Biochemist: The target is a DUF1805 domain-containing protein from Planctomycetota, possibly just one domain of it: MSLTKLGYSHRILETPYGPVLGCSYRWPTGQYCAIHTDQGILGCGLYDCEVATKFSMPVAIARGTPDKPLREPEDLLEAKVAEVSEAAMQAGVVPGMTGLEAIAKLLRFS

The starting design is an 81-residue minibinder: SSSSASKFLAFAQANEAFMEELMEEIEAAVERAAAEAAASGDSESSEEEIVELIDEKFPEFIKKNLEFMRAFKEKLERESQ

In silico complex, binder last:
């Protein structure tokens, strides 16, 4: 049997609004990538905004397209926000923003 | 501003350690499933089971990640008093 290897990376990304943590993880049927900050998360579709709302955690979900799938954390910055948790909405994140715009709202220019 | 840089660094170190631990849990589960499949000789059925195991583990991973983030944020707020 051949097992598809799991790929994992975790790195600091510099943005105009400050440093953030980029994470990615890949397996045969899916992929995870996210940008973590101490104020909240810009993540792929594996996150659940109802759960994030219960934790009072700002989470914005970005979605890729077939031409630009979400494979690396940098891809999230160019993608469009599709869903937001209640806390992310209170921070000013709305669907339709780019991921970079969402990061700006989450960090409030720290 | 040095206080903000210190908070980010503490967060980054704790977050990286936590994420690595969760990934190691998934890797260990995958390795066990792969070893079992090799022993049985039914690699096609076991490959589907390994994929299903990963898909099952990621919802738990996401929930633990959110809980960790909340706890760490609360800790940082206490320390800023």
């Amino acid at each position: 049997m051949s097992l598809t290897k799991l790929g994992y990376s975790h790195r600091i990304l510099e943005t105009p609004y400050g440093p953030v943590l980029g994470c990615s993880y890949r397996w045969p049927t899916g992929q995870y990538c996210a940008i973590h900050t101490d104020q909240g998360i810009l993540g792929c579709g594996l996150y659940d905004c109802e759960v994030a709302t219960k934790f009072s955690m700002p989470v914005a979900i970005a979605r890729g397209t077939p031409d630009k799938p979400l494979r690396e954390p940098e891809d999230l910055l160019e993608a469009k926000v599709a869903e937001v948790s209640e806390a992310a909405m209170q921070a000013g994140v709305v669907p339709g923003m780019t991921g970079l715009e969402a990061i700006a709202k989450l960090l409030r220019f720290s | 501003s040095s206080s903000s840089a210190s908070k980010f660094l503490a967060f980054a170190q704790a977050n990286e350690a936590f994420m690595e631990e969760l990934m190691e849990e998934i890797e260990a589960a995958v390795e066990r499933a792969a070893a079992e499949a090799a022993a049985s000789g039914d690699s096609e059925s076991s490959e589907e089971e390994i994929v299903e195991l990963i898909d099952e583990k990621f919802p738990e991973f996401i929930k633990k990640n959110l809980e960790f983030m909340r706890a760490f944020k609360e800790k940082l707020e206490r320390e800023s008093q």

Where do they meet?

Structural biologist: The binder lays two helices across the target. The first covers target strand residues including His10, Ile12, Leu21, Tyr25 and His36. The second runs from target Trp27 past Tyr32 and Tyr47 to Phe55. The contacts are mostly nonpolar, with hydrogen bonds from binder Asn15, Asp55 and Asn65. All structures and outcomes here are computed, not measured.

Biochemist: What happens with N15D and V30L together, in the first helix?

Structural biologist: The variant is predicted to bind worse. Binder Asn15 hydrogen-bonds to target His10 and His36 and rests against Leu21, while binder Val30 only grazes target Leu3 and Leu6. Aspartate would put a charge on a partly covered surface, but the variant has no reliable pose, and neither substitution can be singled out.

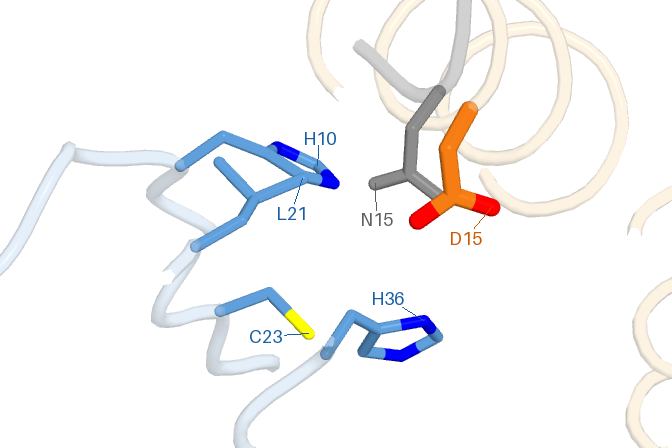
N15D near target His10, Leu21 and His36, with the old side chain gray, the new one orange and target residues blue. Throughout, dashed lines are the polar contacts of just the one model drawn; the discussion ignores those that don't recur across predictions.

Biochemist: And I54T, in the second helix?

Structural biologist: It is predicted to be strongly deleterious. Binder Ile54 lies against target Trp27, and with threonine the binder cannot be placed with confidence. A smaller, more polar side chain probably covers that ring poorly.

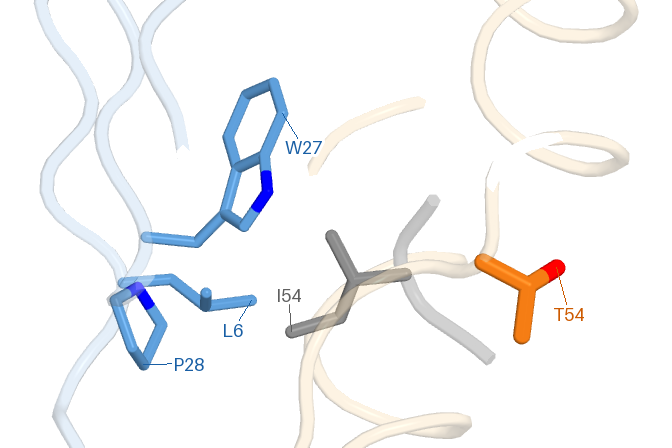
I54T, overlaid on the earlier pose, near target Leu6, Trp27 and Pro28.

Biochemist: What does A12E do?

Structural biologist: It scores below the starting design. Binder Ala12 touches target Leu21, with Ile12 nearby. The variant's pose is uncertain, but a carboxylate would plausibly be costly in such greasy surroundings.

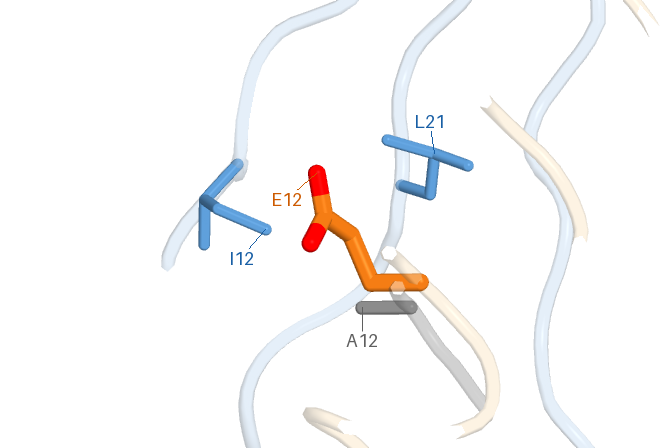
A12E beside target Ile12 and Leu21.

Biochemist: How about L66M?

Structural biologist: That is predicted to stabilize the complex, and the variant becomes the working design. Binder Leu66 sits among target Tyr47, Ala52 and Phe55. Methionine keeps those neighbours and also reaches target Val51, so its longer, flexible chain may fill the hollow better. Elsewhere, binder Ile54 picks up target Leu6.

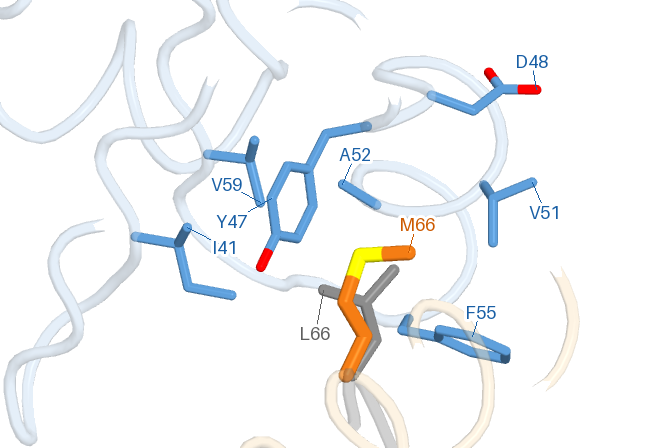
L66M among target Tyr47, Val51, Ala52 and Phe55.

Biochemist: With Met66 in place, what about F58M?

Structural biologist: It is predicted to be beneficial and joins the working design. At binder position 58, both side chains meet target Tyr25, Trp27 and Tyr32. Sulfur interacts well with aromatic rings, and methionine may fit between them more easily than a rigid phenyl group. Binder Arg70 also gains a hydrogen bond to the backbone of target Phe55, although contacts with target Leu3 and Leu6 are lost.

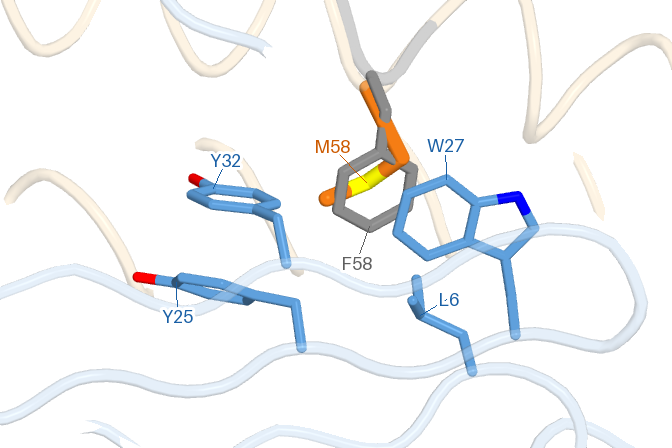
F58M with target Tyr25, Trp27 and Tyr32.

Biochemist: What comes of N65L?

Structural biologist: It scores below the working design. Binder Asn65 only brushes target His36 at this stage, whereas leucine presses on His36 and Ile41. However, binder Met58, Met69 and Arg70 lose their contacts with target Tyr32, His36 and Phe55, respectively. The leucine may gain its place by disturbing its neighbours.

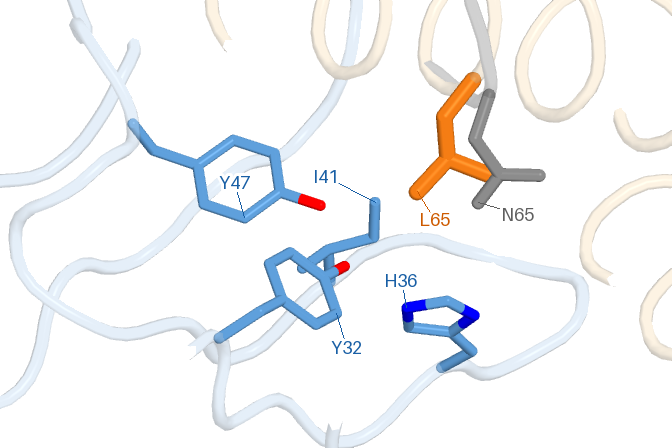
N65L near target His36 and Ile41.

Biochemist: And E67Q, a little further along?

Structural biologist: The prediction is neutral, so the working design keeps Glu67. Either side chain leans on target Phe55, which suggests the charge matters little there. Binder Met66 slips off target Val51 at no evident cost.

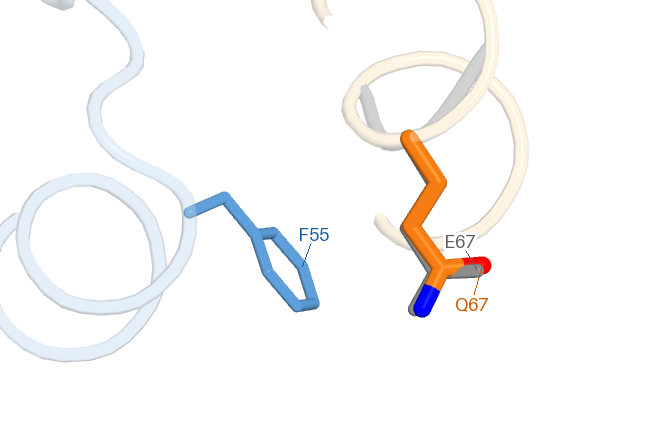
E67Q next to target Phe55.

Biochemist: How do M69Q and K73N fare as a pair?

Structural biologist: They are predicted to destabilize the complex markedly. Binder Met69 contacts target His36, Ile41 and Met57. Glutamine stays against the latter two and hydrogen-bonds to His36 and the Thr37 backbone. At binder position 73, lysine's contact with target Gln39 gives way to a hydrogen bond from asparagine to the Asp38 backbone. The new bonds may not repay the cost of stripping water from polar groups, though the two substitutions cannot be separated.

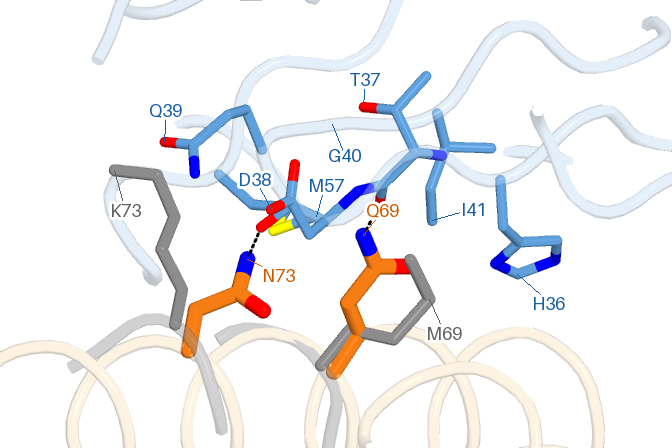
M69Q and K73N near target His36, Thr37, Asp38, Gln39, Ile41 and Met57.

Biochemist: Back in the first helix, what about E27V with E31D?

Structural biologist: That variant is predicted to bind worse. Binder Glu27 skims target Tyr8, and valine meets Leu6 instead. Neither residue at binder position 31 makes lasting contact. Meanwhile, binder Asp55 loses its hydrogen bonds to target Trp27 and Thr29, which may explain the decline. Both new residues also favor helices less than glutamate does.

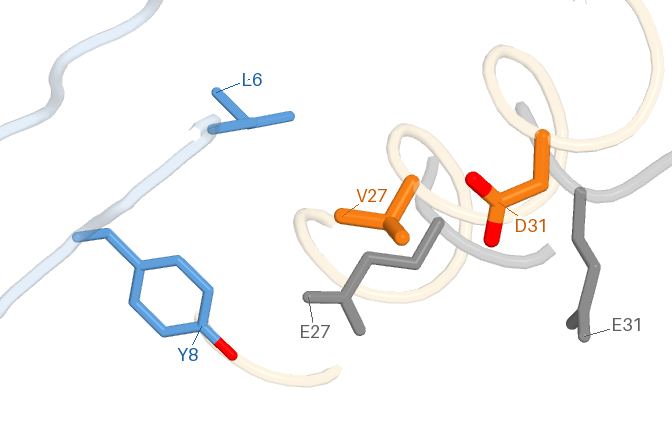
E27V and E31D, with target Leu6 and Tyr8.

Biochemist: What is the effect of E20L?

Structural biologist: It scores far below the working design. Binder Glu20 hardly reaches target Tyr8, while leucine settles against it. In the second helix, though, binder Val51, Met58 and Met66 come away from target Pro28, Tyr25 and Phe55, respectively. The added contact may seat the whole binder less well.

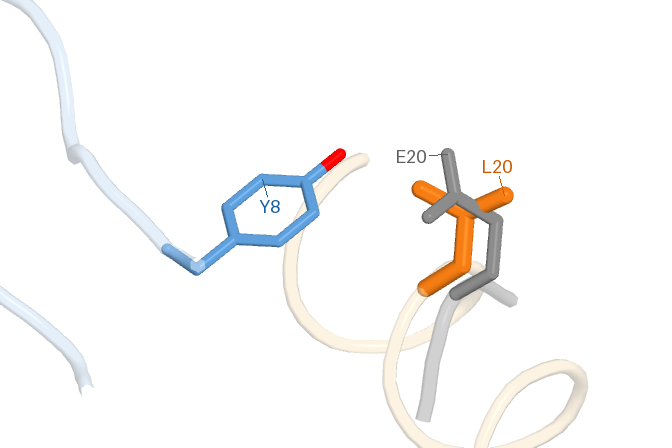
E20L beside target Tyr8.

Biochemist: And I62R?

Structural biologist: Arginine there is predicted to be highly deleterious. Binder Ile62 nestles against target Tyr32, Leu46 and Tyr47. Arginine keeps the latter two and hydrogen-bonds to the Leu46 backbone, but leaves Tyr32, and binder Met58 loses target Tyr25. A backbone bond is probably poor compensation for bringing a charge into this hydrophobic patch.

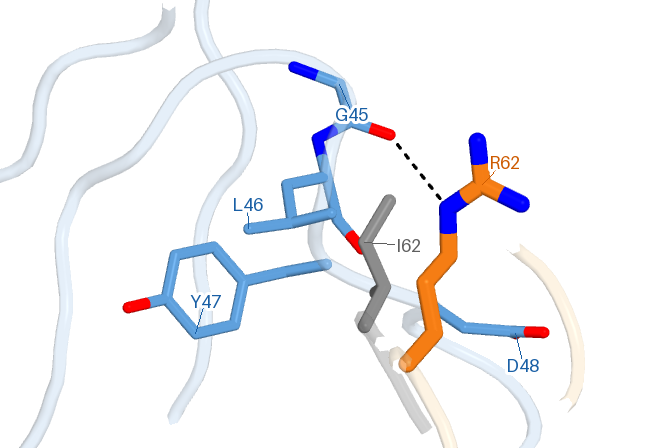
I62R near target Leu46 and Tyr47, with the old binder overlaid on the new pose.

Biochemist: What about E16R and F61L, one in each helix?

Structural biologist: The pair is predicted to bind better, and both enter the working design. Binder Glu16 touches target His10, while arginine's long chain extends over Ile12 and Leu21 as well. Binder Phe61 contacts target Tyr25 and Tyr32, and leucine keeps only Tyr25. Binder Phe8 also trades target Ile12 and Val20 for Asp38 and Leu107, as binder Leu9 takes up Ile12. Wider coverage of the strands could be the benefit, but neither substitution can be credited alone.

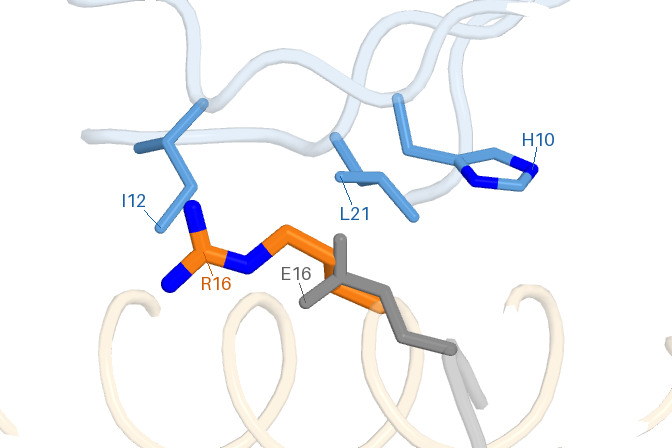
E16R with target His10, Ile12 and Leu21.

Biochemist: How does that design respond to I54T with D55S?

Structural biologist: The variant is predicted to bind much worse. Binder Thr54 still touches target Leu6 and Trp27, as isoleucine does, but offers less nonpolar surface. Binder Asp55 hydrogen-bonds to target Trp27 and Thr29, and the shorter serine retains only Thr29. Binder Phe8 also reverts to its earlier neighbours. Since I54T is damaging alone in the starting design, the serine's share is unclear.

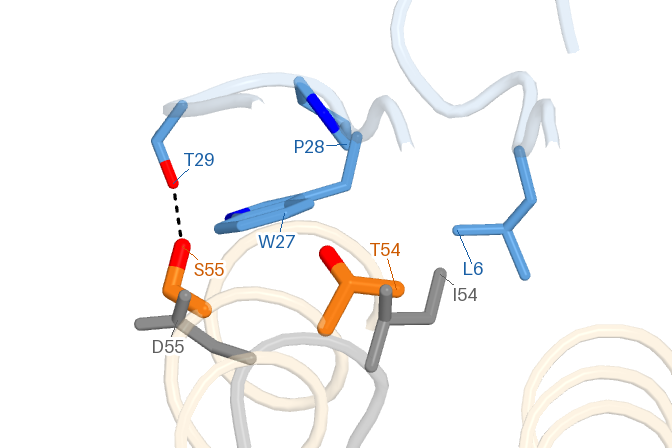
I54T and D55S near target Leu6, Trp27 and Thr29.

Biochemist: And V51M with M58W?

Structural biologist: Together they score far below the working design. Binder Val51 just grazes target Thr29, whereas methionine lies against Pro28 and Thr29. At binder position 58, tryptophan adds target Tyr32 to methionine's Tyr25 and Trp27. Yet binder Phe8 leaves target Asp38 and Leu107, and binder Leu9 leaves target Ile12. The extra bulk, from either substitution, may lever the binder into a poorer position.

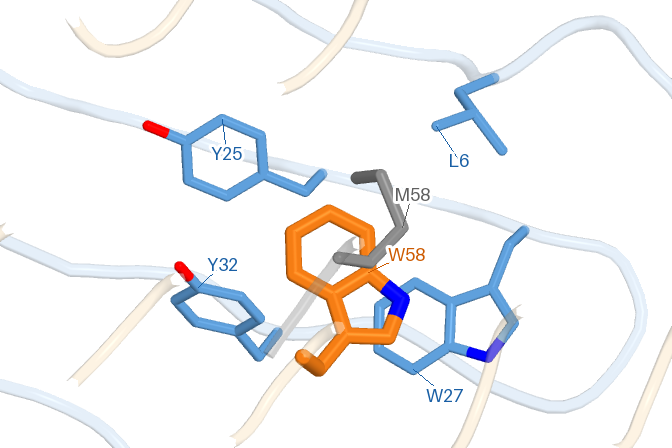
M58W among target Tyr25, Trp27 and Tyr32.

Biochemist: What does I54T do by itself in the present working design?

Structural biologist: It is again predicted to destabilize the complex severely. Binder Ile54 covers target Leu6 and Trp27, but threonine holds no persistent contact and the binder shifts. Even distant binder Leu9 loses target Ile12 and Pro19. Threonine features in a large decline wherever it appears at position 54, suggesting that isoleucine's nonpolar bulk anchors this end.

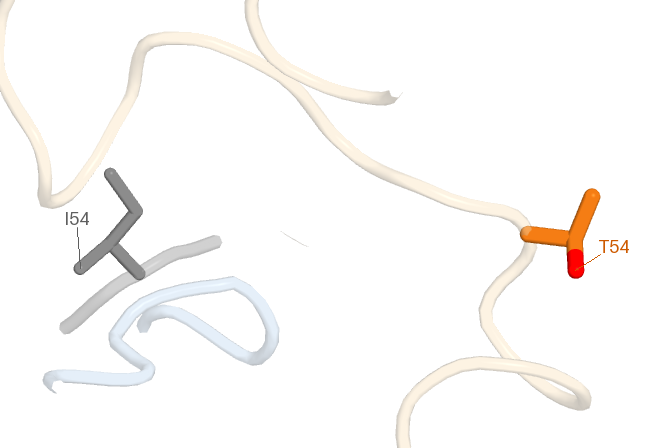
I54T, with the old binder overlaid on the new pose and no target residue close enough to draw.

Biochemist: What about E48Q?

Structural biologist: It scores level with the working design and is not kept. Neither side chain at binder position 48 engages the target consistently, so removing the charge presumably has little to act on.

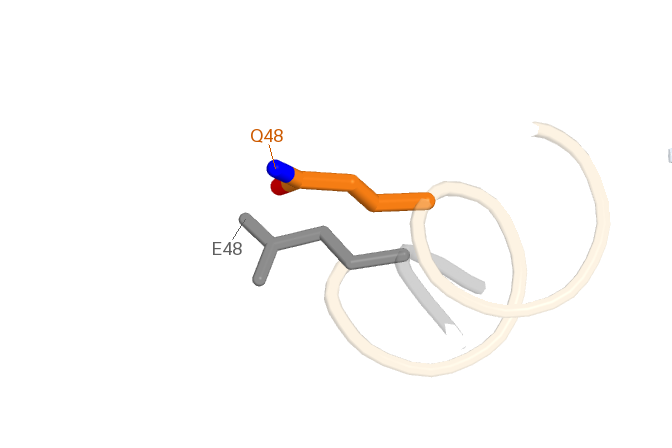
E48Q, with no target residue near enough to be shown.

Biochemist: And A12L?

Structural biologist: It is predicted to be neutral, and alanine stays. Binder Ala12 now touches target Ile12 and Val20, and leucine adds Pro19 and Leu21. But binder Leu9 loses target Ile12 and Pro19, and binder Phe11 loses target His36, so gains and losses may cancel. Taken with A12E, this suggests the position tolerates nonpolar bulk more readily than negative charge.

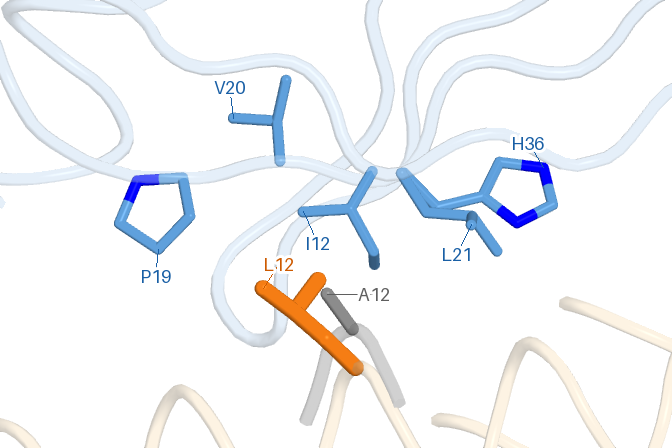
A12L among target Ile12, Pro19, Val20 and Leu21.

Biochemist: How does F11M with E20D turn out?

Structural biologist: That combination is predicted to be very deleterious. Binder Phe11 spans target His36, Thr37 and Asp38, while methionine reaches only Asp38. Binder Glu20 by now both rests on target His10 and hydrogen-bonds to it, and aspartate keeps just the bond. Binder Asn15 and Met19 also lose target His36. Uncovering that histidine is a plausible cause, though either substitution could contribute.

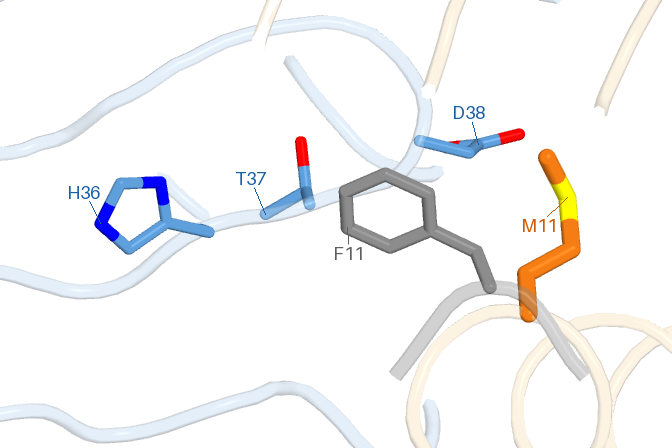
F11M beside target His36, Thr37 and Asp38.

Biochemist: What happens with P59L?

Structural biologist: It is predicted to bind far worse. Binder Pro59 has no regular partner on the target, and leucine gains Leu46. At the other end, binder Phe8 and Leu9 lose their hold on target Asp38, Leu107 and Ile12. The local contacts do not explain the drop, though proline may bend the second helix in a way that suits the site.

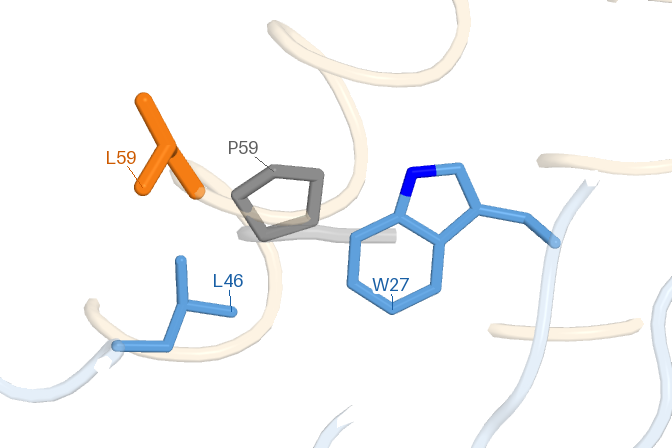
P59L near target Trp27 and Leu46.

Biochemist: Which design is best overall?

Structural biologist: The one carrying E16R, F58M, F61L and L66M. It scores far above the start, and its interface is predicted with confidence. Its sequence is: SSSSASKFLAFAQANRAFMEELMEEIEAAVERAAAEAAASGDSESSEEEIVELIDEKMPELIKKNMEFMRAFKEKLERESQ

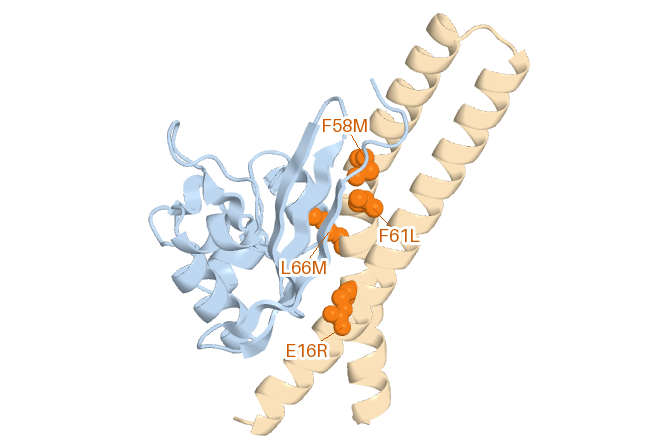
The whole final complex, with the target pale blue, the binder pale orange and side chains that differ from the start as orange spheres.

Biochemist: So what does this target want from a binder?

Structural biologist: The predictions favor a largely nonpolar face on the second helix. That means binder Ile54 against target Leu6 and Trp27, flexible Met58 against target Tyr25 and Trp27, Ile62 against target Tyr32, Leu46 and Tyr47, and Met66 between target Tyr47 and Phe55. With less certainty, because they change only in pairs, they also favor Leu61, Met69 and the hydrogen-bonding Asp55.

On the first helix, the same caution applies to binder Phe11 and Asn15 at target His36, and to Arg16 stretched across target His10, Ile12 and Leu21. Binder Phe8 and Leu9 cover the adjoining surface, and position 12 accepts alanine or leucine. Binder positions 48 and 67 tolerate losing their charge.

The predictions argue against threonine at binder position 54, arginine at 62, glutamate at 12, and leucine in place of Glu20, Pro59 or Asn65. An added contact or hydrogen bond is no assurance of better predicted binding when it comes with losses elsewhere along the helices.